Q: The target is an oxidoreductase from Streptomycetaceae: MDHVACRGGENFLKVWSHSGGRDSVDCYANRGRTNFGGWWVDRISTGNNDLIYYDENGDSVKIERWHDITFPNRPPKVSTIEIL

The starting nanobody, numbered sequentially along its chain, is: QVQLVESGGGSVQAGGSLRLSCAASGKTSSIKQVGWFRQAPGKEREGVAALLIKYDITYYADSVKGRFTVSLDNAKNTVYLQMNSLKPEDTALYYCAAGIDGNTITRYEENYDYWGQGTQVTVSA

A: Every structure and binding outcome here comes from computed predictions rather than measurement.

Q: What does I105F, in the binder's CDR3, do?

A: The candidate ranks lower than the starting design, which stays in place. Neither settles into a reliable modelled pose, so no contacts explain why the aromatic ring fares worse.

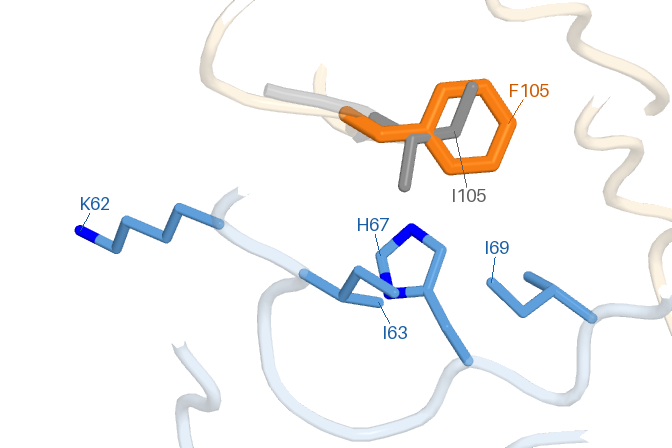
I105F near target K62, I63, H67 and I69, with the old side chain gray, the new one orange and target residues blue. Each close-up shows one of several predicted models, with close polar atoms joined by dashes; only those that persist from model to model count as bonds in the text.

Q: What about Q33S/Y55W/R107T, one change each in CDR1, CDR2 and CDR3?

A: Predicted affinity rises, making this the best design so far. A defined pose appears: binder W55 lays its broad ring against target D59 and V61, and binder T107 hydrogen-bonds to target H67, including through the backbone. Binder S33 has no consistent contact. This candidate alone cannot show which change matters most.

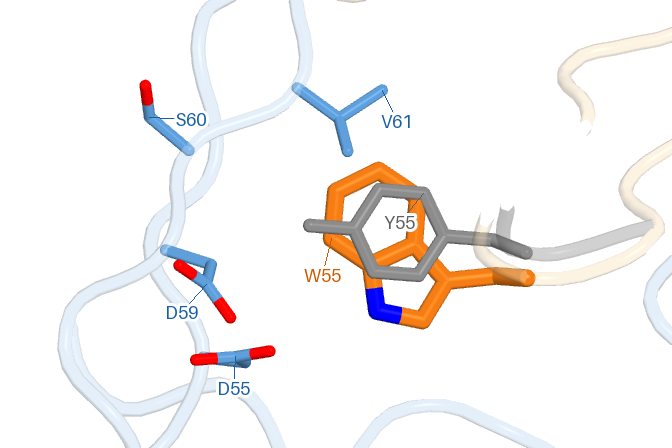
Y55W with target D55, D59, S60 and V61.

Q: Building on that, how does I57V in CDR2 fare?

A: It ranks far lower and is dropped. Binder I57 rests against target F71, whereas the valine version has no dependable pose. Valine is one carbon shorter and may fit that aromatic ring less snugly.

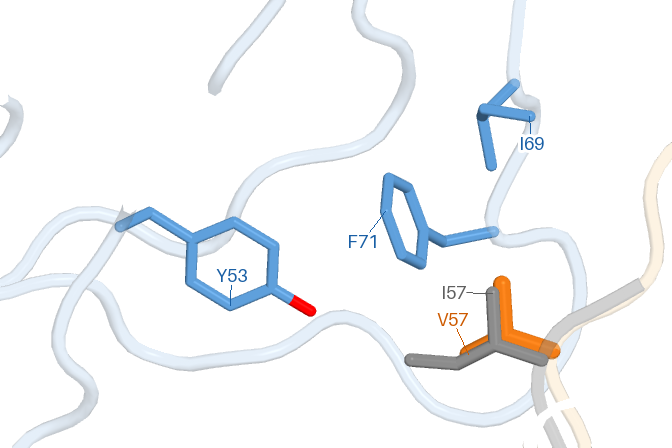
I57V beside target Y53, I69 and F71.

Q: And T104D in CDR3?

A: Predicted affinity falls sharply, so threonine stays. Binder T104 lies against target K62 and E64, and with aspartate the pose becomes uncertain. A carboxylate could pair with the lysine, but repulsion from the glutamate may outweigh that.

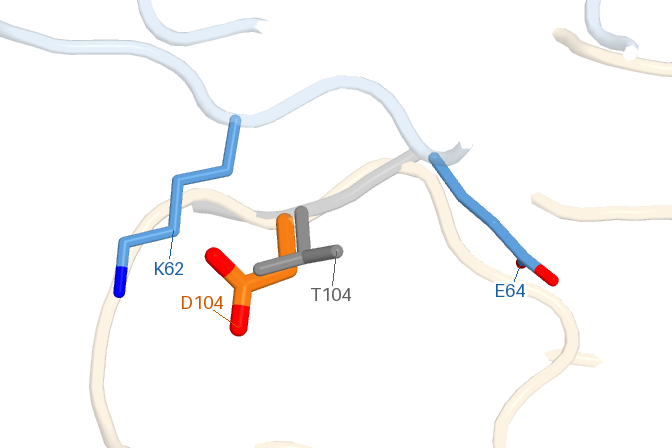
T104D with target K62 and E64.

Q: What happens with T104R/T106D/Y108Q, all in CDR3?

A: This candidate ranks much lower and is set aside. All three original binder residues touch target E64, with T106 hydrogen-bonding to it, and no clear pose survives their replacement. Putting an acid at 106 beside that glutamate is a plausible problem, though the changes cannot be separated.

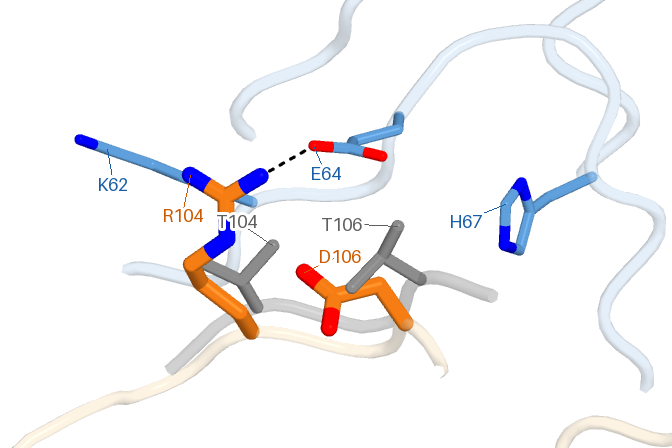
T104R and T106D near target K62, E64 and H67.

Q: How about K54F in CDR2?

A: Predicted affinity is far lower, and lysine is kept. Binder K54 forms a salt bridge with target D59. Phenylalanine has no charge to offer that aspartate, which may be why the candidate lacks a reliable pose.

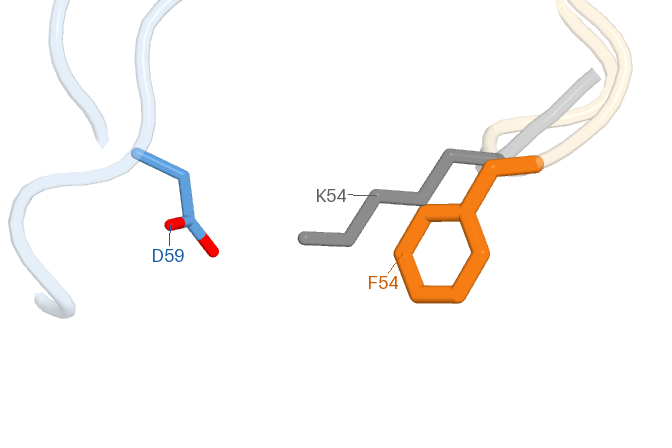
K54F beside target D59.

Q: What if W55Y restores the original CDR2 tyrosine?

A: It ranks lower, so tryptophan stays. Binder W55 covers target D59 and V61, while this candidate has no well-defined placement. The larger ring system may give more useful packing in this version of the binder.

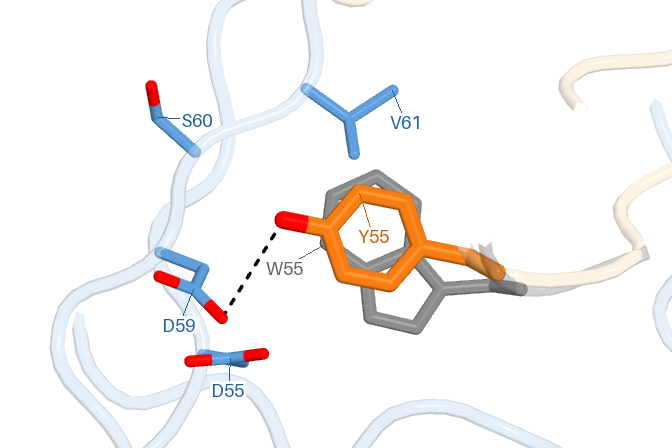
W55Y with target D55, D59, S60 and V61.

Q: What comes of N103S in CDR3?

A: Predicted affinity drops steeply, and the change is discarded. Binder N103 sits against target V61 and forms a backbone-to-backbone hydrogen bond with target K62. Serine has the same backbone groups yet yields no trustworthy pose, suggesting that the asparagine side chain helps position this stretch.

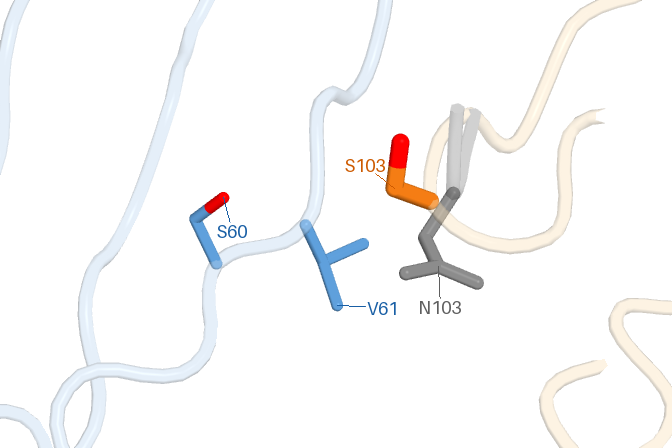
N103S near target S60 and V61.

Q: And S33Q/T104S, in CDR1 and CDR3?

A: The pair ranks far lower and is not kept. Binder S33 has no regular target contact, T104 touches target K62 and E64, and the candidate loses the defined pose. Serine removes a methyl group at 104, while glutamine at 33 could disturb the binder's own loops. Either might be responsible.

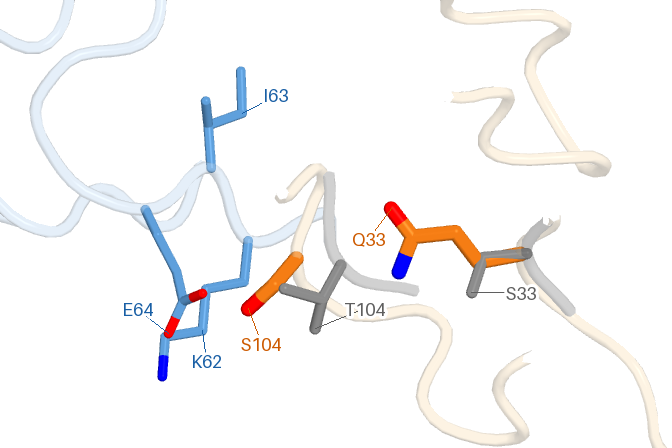
T104S and S33Q, laid onto the earlier design's pose, with target K62, I63 and E64.

Q: What does W55Y/T107R do across CDR2 and CDR3?

A: Predicted affinity is about unchanged, and the best design so far stands. Binder Y55 still lies against target D59 and V61. Binder R107 keeps the backbone hydrogen bond to target H67, leans on W66 and H67, and hydrogen-bonds to the W66 backbone.

Elsewhere, binder I57 gains contact with target V61, and binder Y108 with target H67. Perhaps offsetting this, binder K54 loses its salt bridge, and target E64 loses its packing with binder T104 and its backbone bond with binder I105. This candidate differs from the start only by Q33S, so that serine appears sufficient to establish a pose, presumably indirectly.

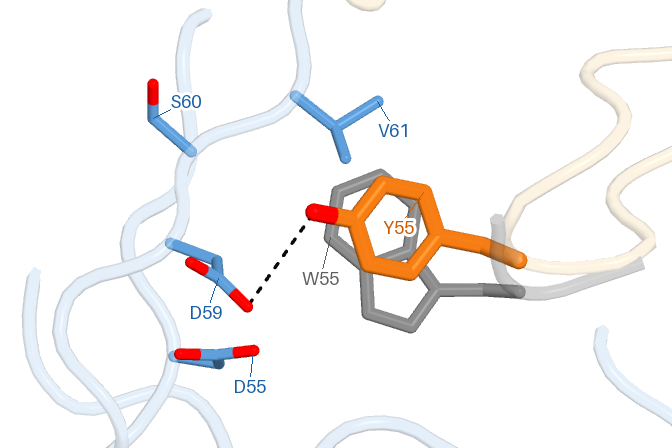
W55Y alongside target D55, D59, S60 and V61.

Q: How does T106Y/T107Y/N111R in CDR3 turn out?

A: It ranks much lower and is rejected. Binder T106 and N111 hydrogen-bond to target E64, and binder T107 to target H67. With three bulky replacements, no credible pose emerges. Crowding of these short-range polar contacts is a reasonable guess, with no single change identifiable as the cause.

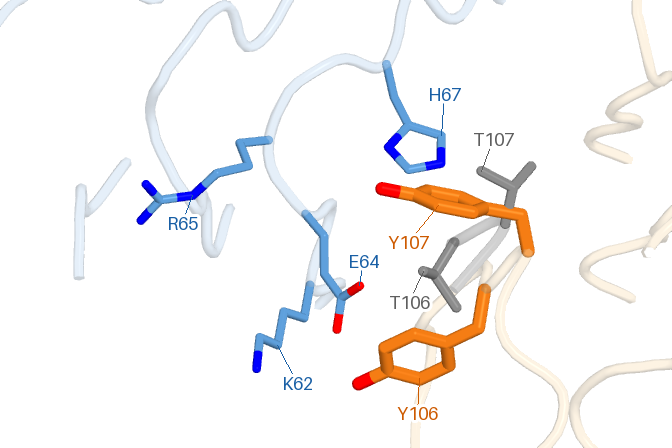
T106Y and T107Y near target K62, E64, R65 and H67.

Q: What about I57F/Y108W, in CDR2 and CDR3?

A: Predicted affinity is much lower, so neither is carried forward. Binder I57 meets target F71 and binder Y108 meets target E64, but the candidate's placement is uncertain. Both replacements are larger, and either might overfill its space.

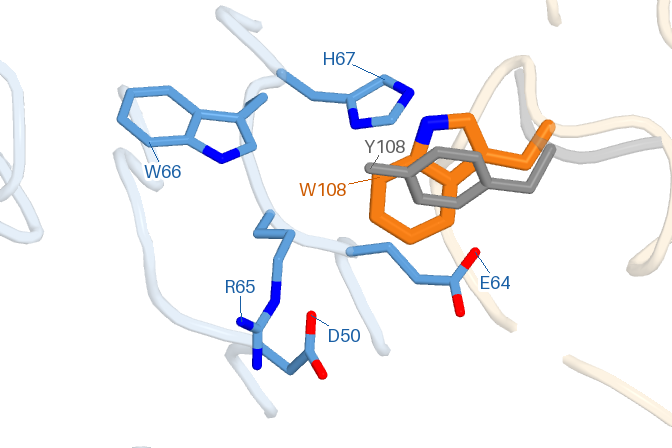
Y108W, laid onto the earlier design's pose, with target D50, E64, R65, W66 and H67.

Q: What is the effect of D101K in CDR3?

A: The candidate ranks higher and becomes the best design so far. Neither residue at 101 touches the target consistently, but binder I105 gains packing with target V61, and binder Y108 with target H67. Reversing the charge may adjust the loop or better suit the nearby acidic surface.

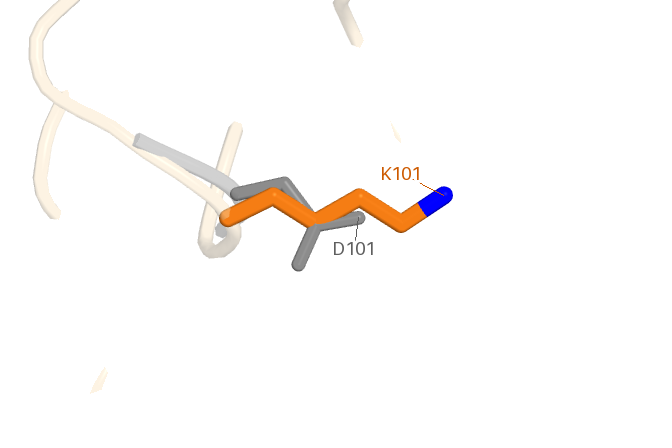
D101K, with no target residue close enough to draw.

Q: With that lysine in place, what does T104I/N111S do in CDR3?

A: Predicted affinity rises greatly, and both changes are adopted. The partners stay the same: binder 104 lies against target K62 and E64, and binder 111 hydrogen-bonds to E64. Isoleucine may cover the carbon portions of those long charged side chains better, while serine offers a compact hydrogen-bond donor. Their shares of the gain are unknown.

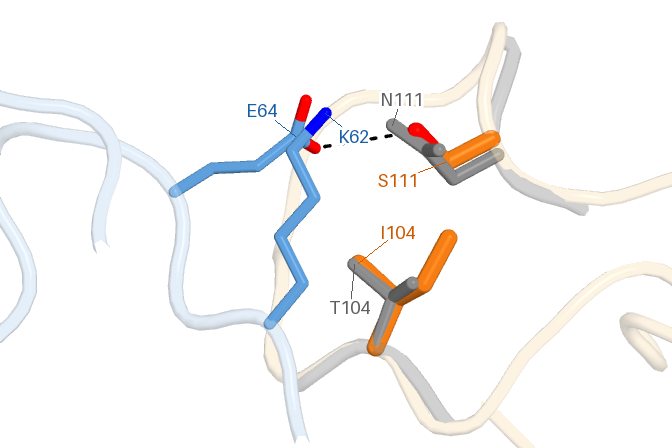
T104I and N111S with target K62 and E64.

Q: And D56G in CDR2?

A: It ranks higher, giving a new best design so far. Neither aspartate nor glycine makes a lasting target contact, so contacts do not explain the gain. Glycine removes a negative charge and allows more backbone angles, which could help the neighbouring binder residues W55 and I57 settle.

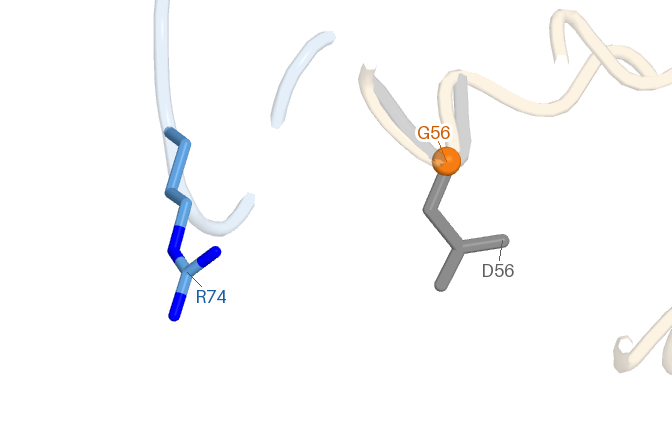
D56G with target R74.

Q: How does T106S in CDR3 compare?

A: Predicted affinity falls a long way, and threonine is retained. Both residues touch and hydrogen-bond to target E64, so the contacts give no clear reason. Threonine's methyl group may help hold the hydroxyl or the loop in position.

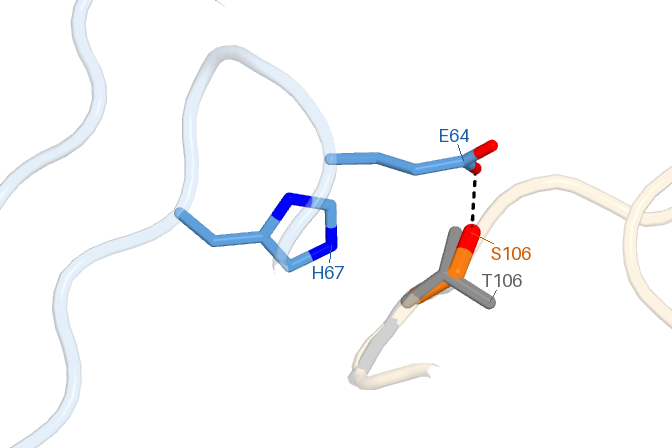
T106S near target E64 and H67.

Q: What happens with I57V/T58S in CDR2?

A: It ranks far lower and is left behind. Binder V57 still reaches target F71, but S58 loses the faint contact that T58 makes with target I69 and T70. Target H67 gains packing with binder I105 while losing one hydrogen bond from binder T107 and packing with binder Y108. Since I57V alone also ranks far lower in an earlier design, valine is a likely contributor.

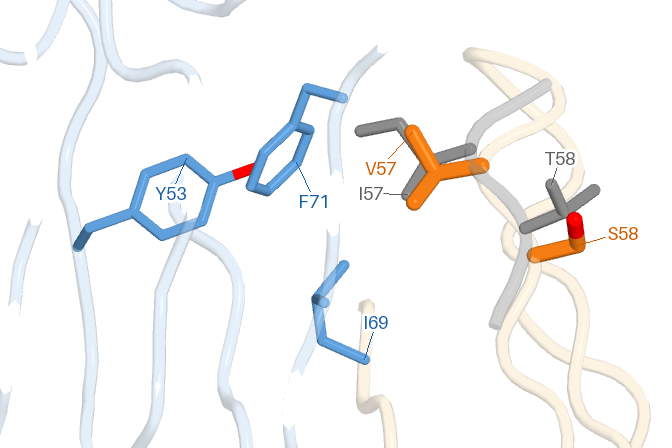
I57V and T58S beside target Y53, I69 and F71.

Q: And W55Y/I104S/T107F, spanning CDR2 and CDR3?

A: Predicted affinity is far lower, and the changes are not kept. Binder W55 packs against target D59 and V61, I104 against target K62 and E64, and T107 hydrogen-bonds to target H67. The candidate has no reliable pose, possibly because it shrinks two packing side chains and removes the threonine hydroxyl all at once.

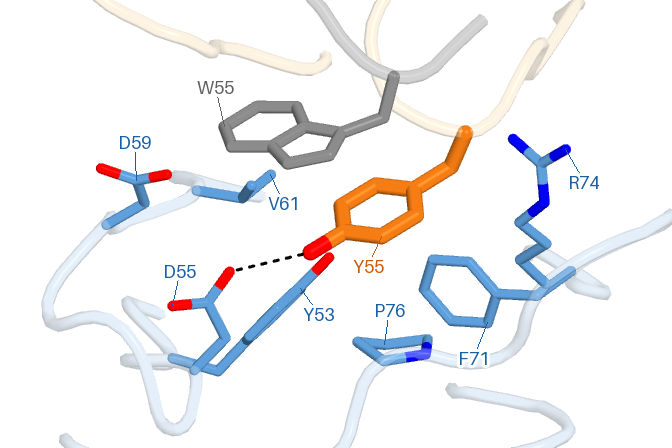
W55Y with target Y53, D55, D59, V61, F71, R74 and P76.

Q: What does N103Q do in CDR3?

A: It ranks much lower, so asparagine stays. Glutamine keeps both the contact with target V61 and the backbone bond to target K62, leaving the drop unexplained by contacts. With the shorter serine also ranking far lower, asparagine's particular length and shape seem to matter.

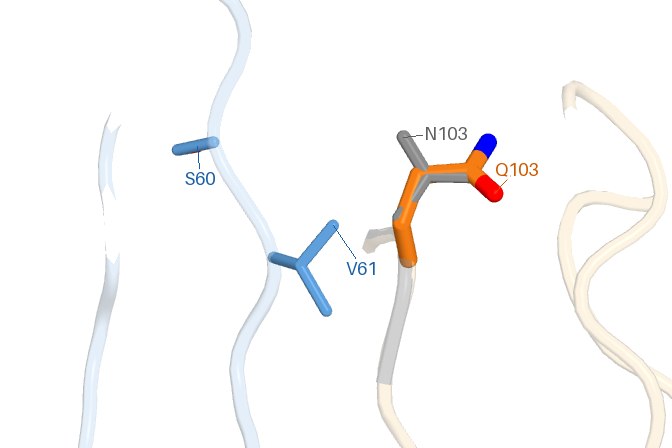
N103Q near target S60 and V61.

Q: Which design is best overall?

A: The one carrying Q33S/Y55W/D56G/D101K/T104I/R107T/N111S. It ranks far higher than the start and has a confidently predicted interface.

Its sequence is: QVQLVESGGGSVQAGGSLRLSCAASGKTSSIKSVGWFRQAPGKEREGVAALLIKWGITYYADSVKGRFTVSLDNAKNTVYLQMNSLKPEDTALYYCAAGIKGNIITTYEESYDYWGQGTQVTVSA

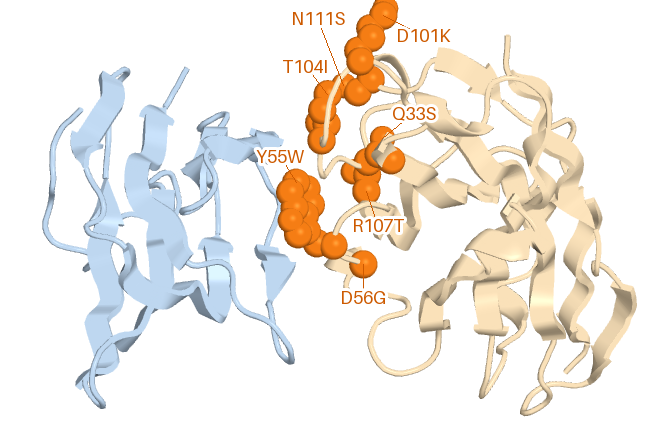
The final complex, with the target pale blue, the binder pale orange and side chains that differ from the start as orange spheres.

Q: What does this target want from a binder?

A: The predictions favor a CDR3 that runs along the target's strand and into the following loop, with binder N103 and I105 bonding backbone to backbone with target K62, and I105 also with E64. Hydrophobic side chains flank those bonds: binder I104 against target K62 and E64, and I105 against target I63 and I69. Target E64 takes hydrogen bonds from the small hydroxyl residues T106 and S111 of the binder. Binder T107 bonds to target H67, while binder Y108 lies across target E64, R65 and H67 and bonds to the R65 backbone.

In CDR2, they favor a positive charge at 54 for target D59, tryptophan at 55 over target D59 and V61, and isoleucine at 57 against target F71. Binder L52 adds packing with target V61, and binder Y59 with target H67, D68 and I69. Away from direct contact, the binder's preferred residues are S33, G56 and K101.

The predictions argue against placing acids beside target E64, removing the charge at binder 54, or adding several bulky residues together around 106 to 111. Even conservative swaps at binder 57, 103 and 106 rank far lower, so keeping the same contact partners does not ensure the same predicted affinity.